The target is an FAD-binding oxidoreductase from Chryseobacterium, possibly just one domain of it.

Target sequence: MNSFYKLKTVKVQKDTSDAVNVAVEIPEELKDKFRFKQGQYLNFRMMIDGNEERRSYSICNAPSEKSNTLEVLVKLLEGGKVSGYFNEHLHMDEILEVMPPMGGLTHLITRQT

Starting nanobody, numbered sequentially along the chain: QVKLEESGGGLVQAGRSLRLSCAASEHLSSLYQMGWFRQAPGKERESVAVIFLDDGFTSYADSVKGRFTISRDNAKKTLYLQMNSLKPEDTAVYYCAAKSKTRRGWASWGQGTQVTVSS

Modelled complex:
């Protein structure tokens, strides 16, 4: 399903001078929707400067039955609206709007009906 | 920029309740999110409760779930935090904040109101 879910931020940690590791908690009821494979990404949306902005970031933690989190690395891009927010303003426990994992096999989907 | 003014803080015994209010200078529907944050001495400011103003979705820090309730009254342009079963660990300055549709992040903050919970 191509919906955005409201997920709580549970990690905001500087990884390098220009990047931040951000993790969101996956509630038990959403665990199946947010199951992922190596190489997939998360789509985020947020309101910045009066506009809805959407960005994709690769999932960077390994799948684990004991972890109910998904983690992305967000590199700060000069002038980047969403990357700037993640690096400079995001707080623990803030709610992000996140679409379930996508990618990996998207361009392998046949166009035949 | 929305102006925010907190009230309702004070000294309260552990186990008791307190309700904080935050008056906003504009209609709440013009904002994206509002929230309550707190900062104890020597600690970083932390989120306590957040509400999305379009659909009423709420989220709470684990330390306050089941005890604190965020709510709003659109007609009065007011956000509330009901704090039940207060603990000494809840002692902090509590701030109301807003995330507007036109500015990055939590750009609007009240002055803060002290909540002190005695054992």
């Amino acid at each position: 399903m191509n919906s955005f879910y409201k997920l709580k931020t549970v990690k905001v940690q500087k990884d390098t001078s220009d990047a931040v590791n951000v993790a969101v908690e996956i509630p038990e009821e959403l665990k199946d929707k947010f199951r992922f494979k190596q190489g997939q990404y998360l789509n985020f949306r947020m309101m910045i400067d009066g506009n809805e902005e959407r960005r994709s970031y690769s999932i960077c933690n390994a799948p684990s039955e004991k972890s109910n989190t998904l983690e992305v690395l967000v590199k700060l891009l000069e002038g980047g609206k969403v990357s700037g927010y993640f690096n400079e303003h995001l707080h623990m426990d803030e709610i992000l709007e996140v679409m379930p994992p996508m990618g990996g096999l998207t361009h392998l989907i046949t166009r035949q009906t | 920029q929305v102006k925010l003014e907190e009230s309702g803080g004070g000294l309260v015994q552990a186990g008791r309740s307190l309700r904080l209010s935050c008056a906003a200078s504009e209609h709440l529907s013009s904002l994206y999110q509002m929230g309550w944050f707190r900062q104890a001495p020597g600690k970083e400011r932390e989120s306590v409760a957040v509400i999305f103003l379009d659909d009423g979705f709420t989220s709470y820090a684990d330390s306050v779930k089941g005890r604190f309730t965020i709510s709003r009254d659109n007609a009065k342009k007011t956000l509330y935090l009901q704090m039940n079963s207060l603990k000494p660990e809840d002692t902090a300055v509590y701030y109301c904040a807003a995330k507007s549709k036109t500015r990055r992040g939590w750009a609007s903050w009240g002055q803060g109101t002290q909540v002190t919970v005695s054992s």

All structures and binding changes here are computed predictions, not lab measurements.

## Lys99Arg and Arg104Tyr

Do Lys99Arg and Arg104Tyr, both in the nanobody's CDR3, improve on the starting design? No, predicted binding declines. Neither design settles into a reliable pose, so contacts cannot tell us why.

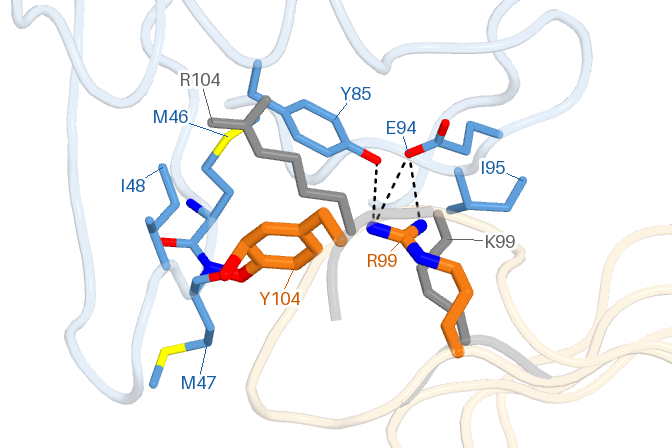
Lys99Arg and Arg104Tyr near target Met47, Tyr85 and Glu94, old binder overlaid on the new pose, with old side chains gray, new ones orange and target residues blue. In every panel, a dashed line is a polar contact in that particular model; the discussion ignores those that don't recur across predictions.

## Lys99Arg

Is Lys99Arg alone a help or a liability? It is a predicted liability. Arginine keeps the positive charge and offers more hydrogen-bond donors, but the binder's placement remains uncertain.

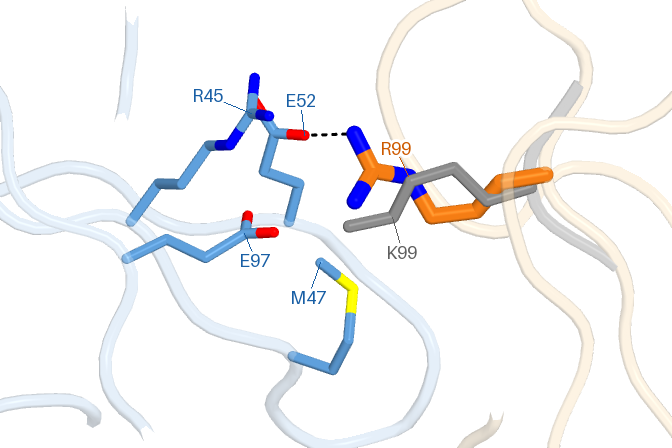
Lys99Arg near target Arg45, Met47 and Glu97, old binder overlaid on the new pose.

## Tyr32Ile and Thr102Val

Do Tyr32Ile in CDR1 and Thr102Val in CDR3 tighten or loosen the modelled complex? Neither; it is about unchanged. Each removes a hydroxyl, and there is still no dependable pose to interpret.

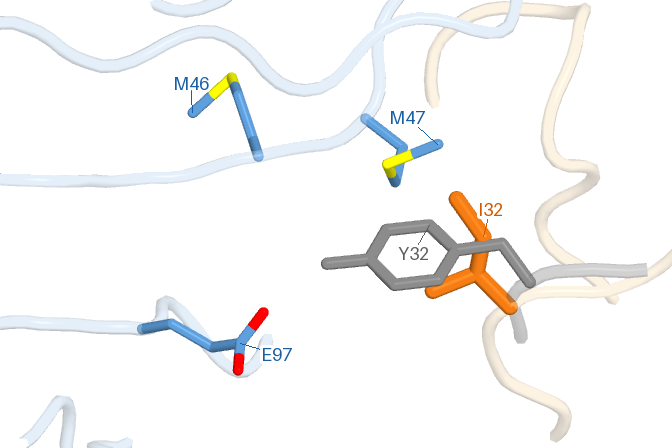
Tyr32Ile with target Met46, Met47 and Glu97.

## Asp55Thr

What happens when the binder carries Asp55Thr? Predicted binding deteriorates. CDR2 loses a negative charge, but with the pose unresolved, the cause is unclear. The starting design remains the best so far.

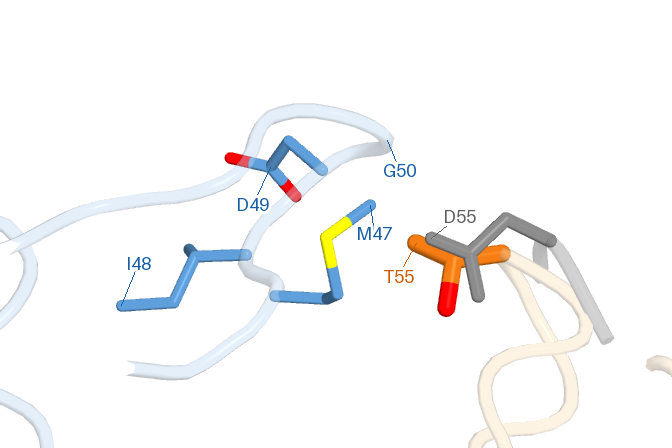
Asp55Thr near target residues Met47 to Gly50, old binder overlaid on the new pose.

## Phe57Thr and Lys99Arg

Is the variant with Phe57Thr in CDR2 and Lys99Arg worse than the best design so far? No, it is predicted to bind far better, and both substitutions carry forward.

A well-defined pose appears. The binder's Thr57 rests against target Lys6. Its Arg99 forms a salt bridge with Glu94, hydrogen-bonds to the Met47 backbone, and both packs and hydrogen-bonds with Tyr85. Arginine's long, flat-tipped side chain suits this mix of acidic and aromatic partners. Yet Lys99Arg alone did worse, so the gain needs Thr57, possibly working together with it.

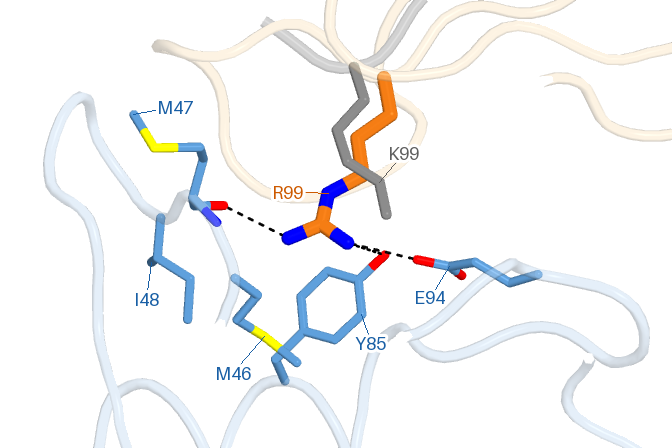
Lys99Arg with target Met47, Tyr85 and Glu94.

## Arg103Gly

Where does Arg103Gly, in CDR3, stand against the best design so far? Ahead in predicted binding, so it stays.

Arg103 only grazed Asp49 in a target loop, whereas Gly103 makes a backbone-to-backbone hydrogen bond with it. The binder's Arg104 also trades packing on His89 for packing on Asp49. Glycine's flexibility probably lets the two loops fit together.

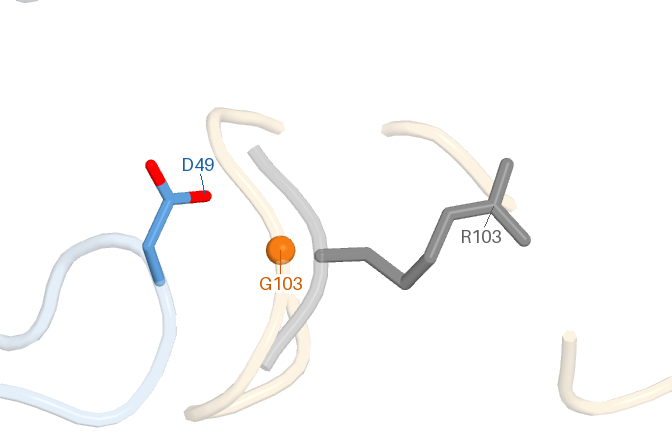
Arg103Gly with target Asp49.

## Phe52Trp and Asp54Trp

Do Phe52Trp and Asp54Trp in CDR2 improve on the best design so far? No, predicted binding falls sharply.

Phe52 lay against target Lys6, Ile95 and Glu97, while Asp54 formed a salt bridge with Lys6, despite sitting near the like-charged Glu97. With two tryptophans, the pose becomes unreliable. Added bulk, the missing charge or both could be responsible.

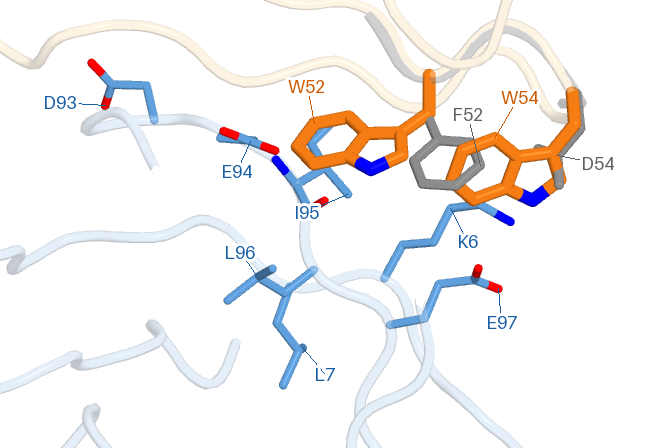
Phe52Trp and Asp54Trp near target Lys6, Ile95 and Glu97, the variant overlaid on the earlier pose.

## Arg99His and Arg104Tyr

Does pairing Arg99His with Arg104Tyr help or hurt? It hurts predicted binding.

His99 keeps arginine's contacts with target Met47 and Tyr85 but loses the Glu94 salt bridge. Tyr104 gives up the Asp49 salt bridge, instead packing against Ile48, Tyr85 and His89 and hydrogen-bonding to the Lys81 and Tyr85 backbones. These new contacts apparently cannot replace two charge pairs, though the substitutions' effects cannot be separated.

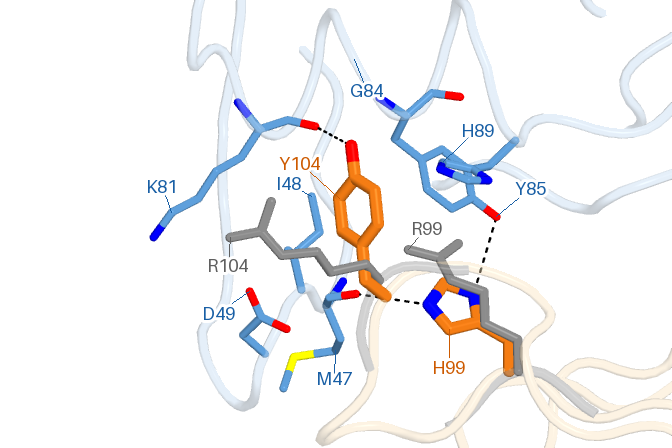
Arg99His and Arg104Tyr with target Met47, Asp49, Tyr85 and His89.

## Phe52Ala and Thr102Ala

Do Phe52Ala and Thr102Ala tighten or loosen the modelled complex? They tighten it, and both carry forward.

Ala52 keeps the contact with target Lys6 but no longer reaches Ile95 or Glu97. The binder's Thr57 now packs on Ile95, and its Tyr32 hydrogen-bonds to Glu97. Ala102, like threonine, just brushes Asp49 and Gly50. Removing the ring may let neighbors settle in, but neither substitution is tested alone.

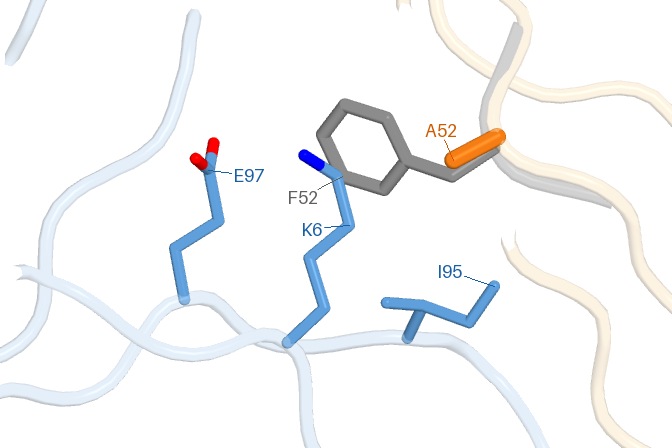
Phe52Ala with target Lys6, Ile95 and Glu97.

## Trp106Arg

What happens with Trp106Arg in CDR3? Predicted binding deteriorates badly.

Trp106 hydrogen-bonded to target Tyr85 and Glu94 and packed against His91 and Glu94. Arg106 only leans on His89. Despite new contacts elsewhere, the binder's Tyr32 also loses its hold on Met46, Met47 and Glu97. The rigid indole ring seems to anchor the wider interface in a way that flexible arginine cannot.

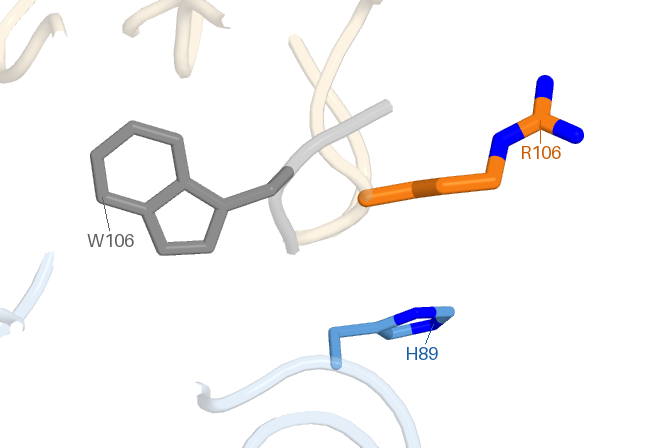
Trp106Arg with target His89, old binder overlaid on the new pose.

## Ala102Ser

Is Ala102Ser worse than the best design so far? No, it is predicted to be about equivalent. Both side chains only skim target Asp49 and Gly50, so the added hydroxyl appears to have little to do. Alanine stays.

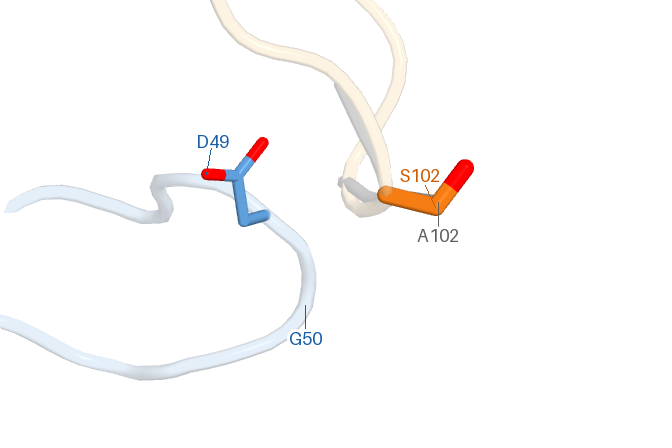
Ala102Ser with target Asp49 and Gly50.

## Ser59Tyr and Ala102Leu

Where does the variant with Ser59Tyr in CDR2 and Ala102Leu stand? Behind the best design so far in predicted binding.

Ser59 hydrogen-bonded to the target's Asp93 backbone and touched Ile95. Tyr59 trades that bond for one to the Lys6 backbone and spreads across Lys6, Leu7, Lys8 and Ile95, while Leu102 packs on Asp49. CDR3 gains contacts with the target's helix, but the binder's Tyr32, Phe37 and Ser47 lose theirs with Met46, His91 and Met92, respectively. The added bulk may shift the whole binder.

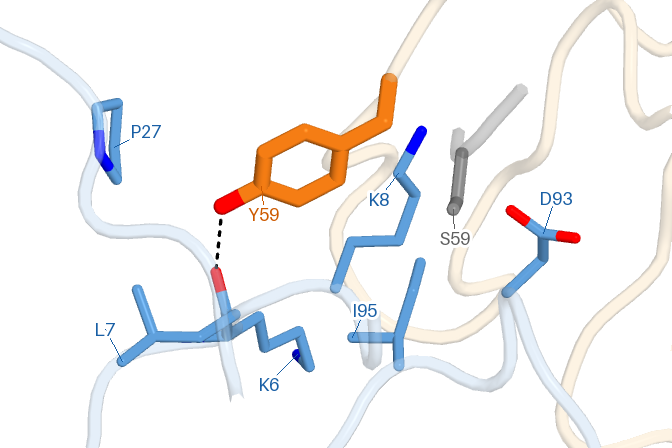
Ser59Tyr with target Lys6, Leu7, Lys8, Asp93 and Ile95.

## Ala52Leu and Thr57Phe

Do Ala52Leu and Thr57Phe improve on the best design so far? No, predicted binding declines.

Leu52 adds target Ile95 to alanine's Lys6 contact, and Phe57 touches the same two residues as threonine did. However, the binder's Asp54 loses its Lys6 salt bridge, and its Tyr32 loses the hydrogen bond to the Met47 backbone. The larger side chains plausibly hold these polar partners apart.

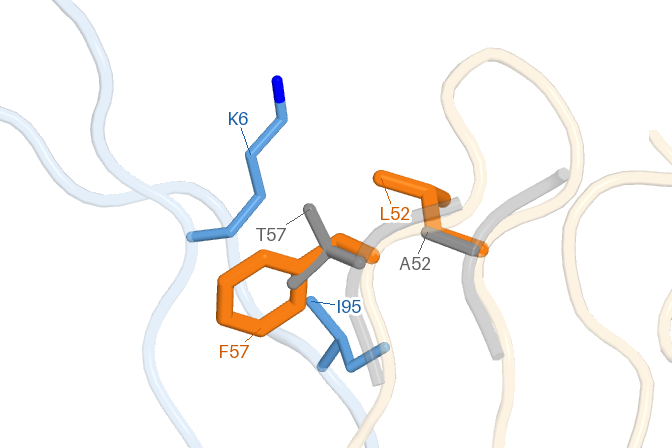
Ala52Leu and Thr57Phe with target Lys6 and Ile95.

## Tyr32Lys and Thr57Asn

Are Tyr32Lys and Thr57Asn an asset or a liability? A severe liability, in the prediction.

Tyr32 packed on target Met46 and Met47 and hydrogen-bonded to Glu97 and the Met47 backbone, while Thr57 lay against Lys6 and Ile95. The variant has no trustworthy pose. Lysine lacks the ring and asparagine the methyl group, so lost packing at either site could explain it.

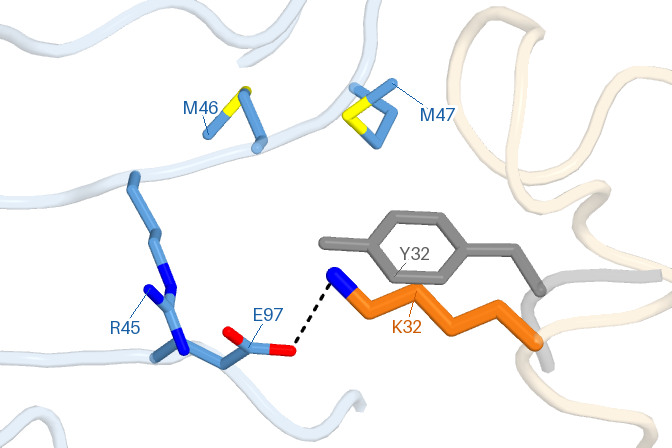
Tyr32Lys with target Met46, Met47 and Glu97.

## Ser59Phe

Does Ser59Phe tighten or loosen the modelled complex? It loosens it.

Like tyrosine, Phe59 covers target Lys6, Leu7, Lys8 and Ile95 but gives up serine's bond to the Asp93 backbone. The binder's Tyr32, Phe37 and Ser47 lose the same contacts as before. Here the substitution stands alone, suggesting that a ring at position 59 is enough to disturb the fit.

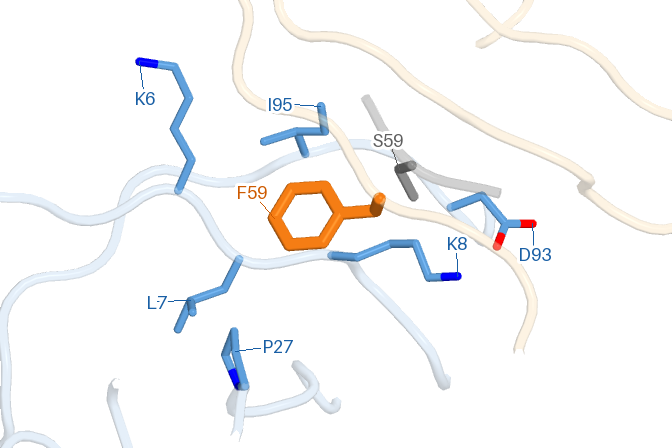
Ser59Phe with target Lys6, Leu7, Lys8, Asp93 and Ile95.

## Ala52Ile

What happens when the binder carries Ala52Ile? Predicted binding deteriorates sharply.

Ile52 reaches beyond target Lys6 to Ile95 and Glu97. The binder's Asp54 is no longer beside the like-charged Glu97, but its Tyr32 loses the Met47 backbone bond and its Gln33 stops packing on Ile95. Isoleucine branches close to the backbone and may wedge the surfaces apart, although these contacts only partly explain so large a drop.

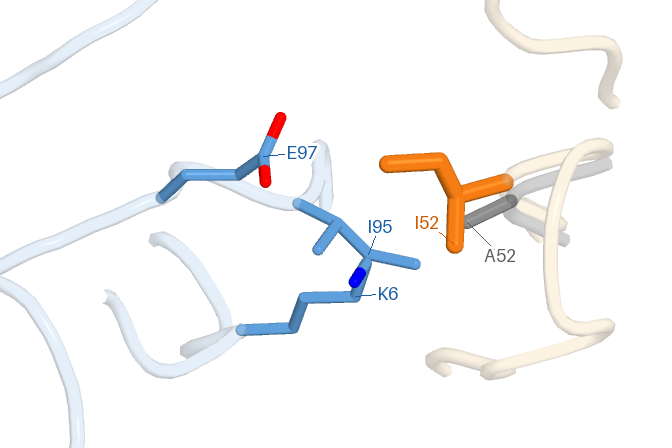
Ala52Ile with target Lys6, Ile95 and Glu97.

## What this target wants

The best design overall carries Phe52Ala, Phe57Thr, Lys99Arg, Thr102Ala and Arg103Gly, and is predicted to bind far better than the start.

Final sequence: QVKLEESGGGLVQAGRSLRLSCAASEHLSSLYQMGWFRQAPGKERESVAVIALDDGTTSYADSVKGRFTISRDNAKKTLYLQMNSLKPEDTAVYYCAARSKAGRGWASWGQGTQVTVSS

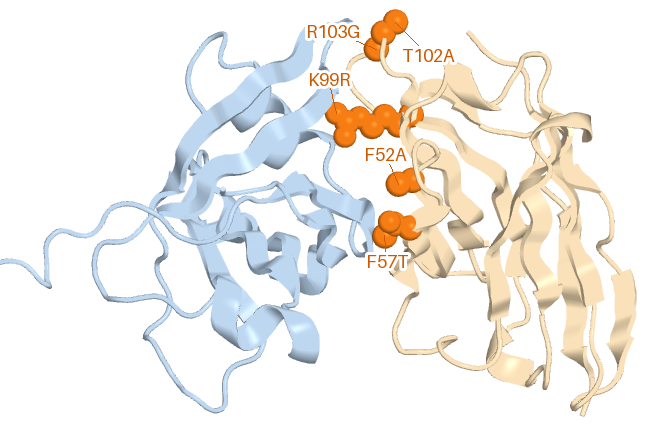
The final complex, with the target pale blue, the binder pale orange and the changed side chains as orange spheres.

In CDR3, the predictions favor Arg99 and Trp106 gripping target Tyr85 and Glu94, with Gly103 and Arg104 engaging Asp49. Binder position 102 is peripheral and accepts alanine or serine. In CDR1, Tyr32 supplies a ring for the target's Met46 and Met47 and a hydrogen bond to Glu97.

Against the target strands bearing Lys6 and Ile95, the predictions favor small CDR2 side chains: Ala52, Thr57 and Ser59. The binder's Asp54 and Asp55 pair with target Lys6 and its Asp62 with Lys8, while framework residues Phe37 and Ser47 meet the stretch from His91 to Asp93.

The predictions argue against bulk at binder positions 52 and 59, swapping Trp106 for arginine, and trading salt bridges for aromatic packing. A side chain that touches more of this target often costs its neighbors their contacts.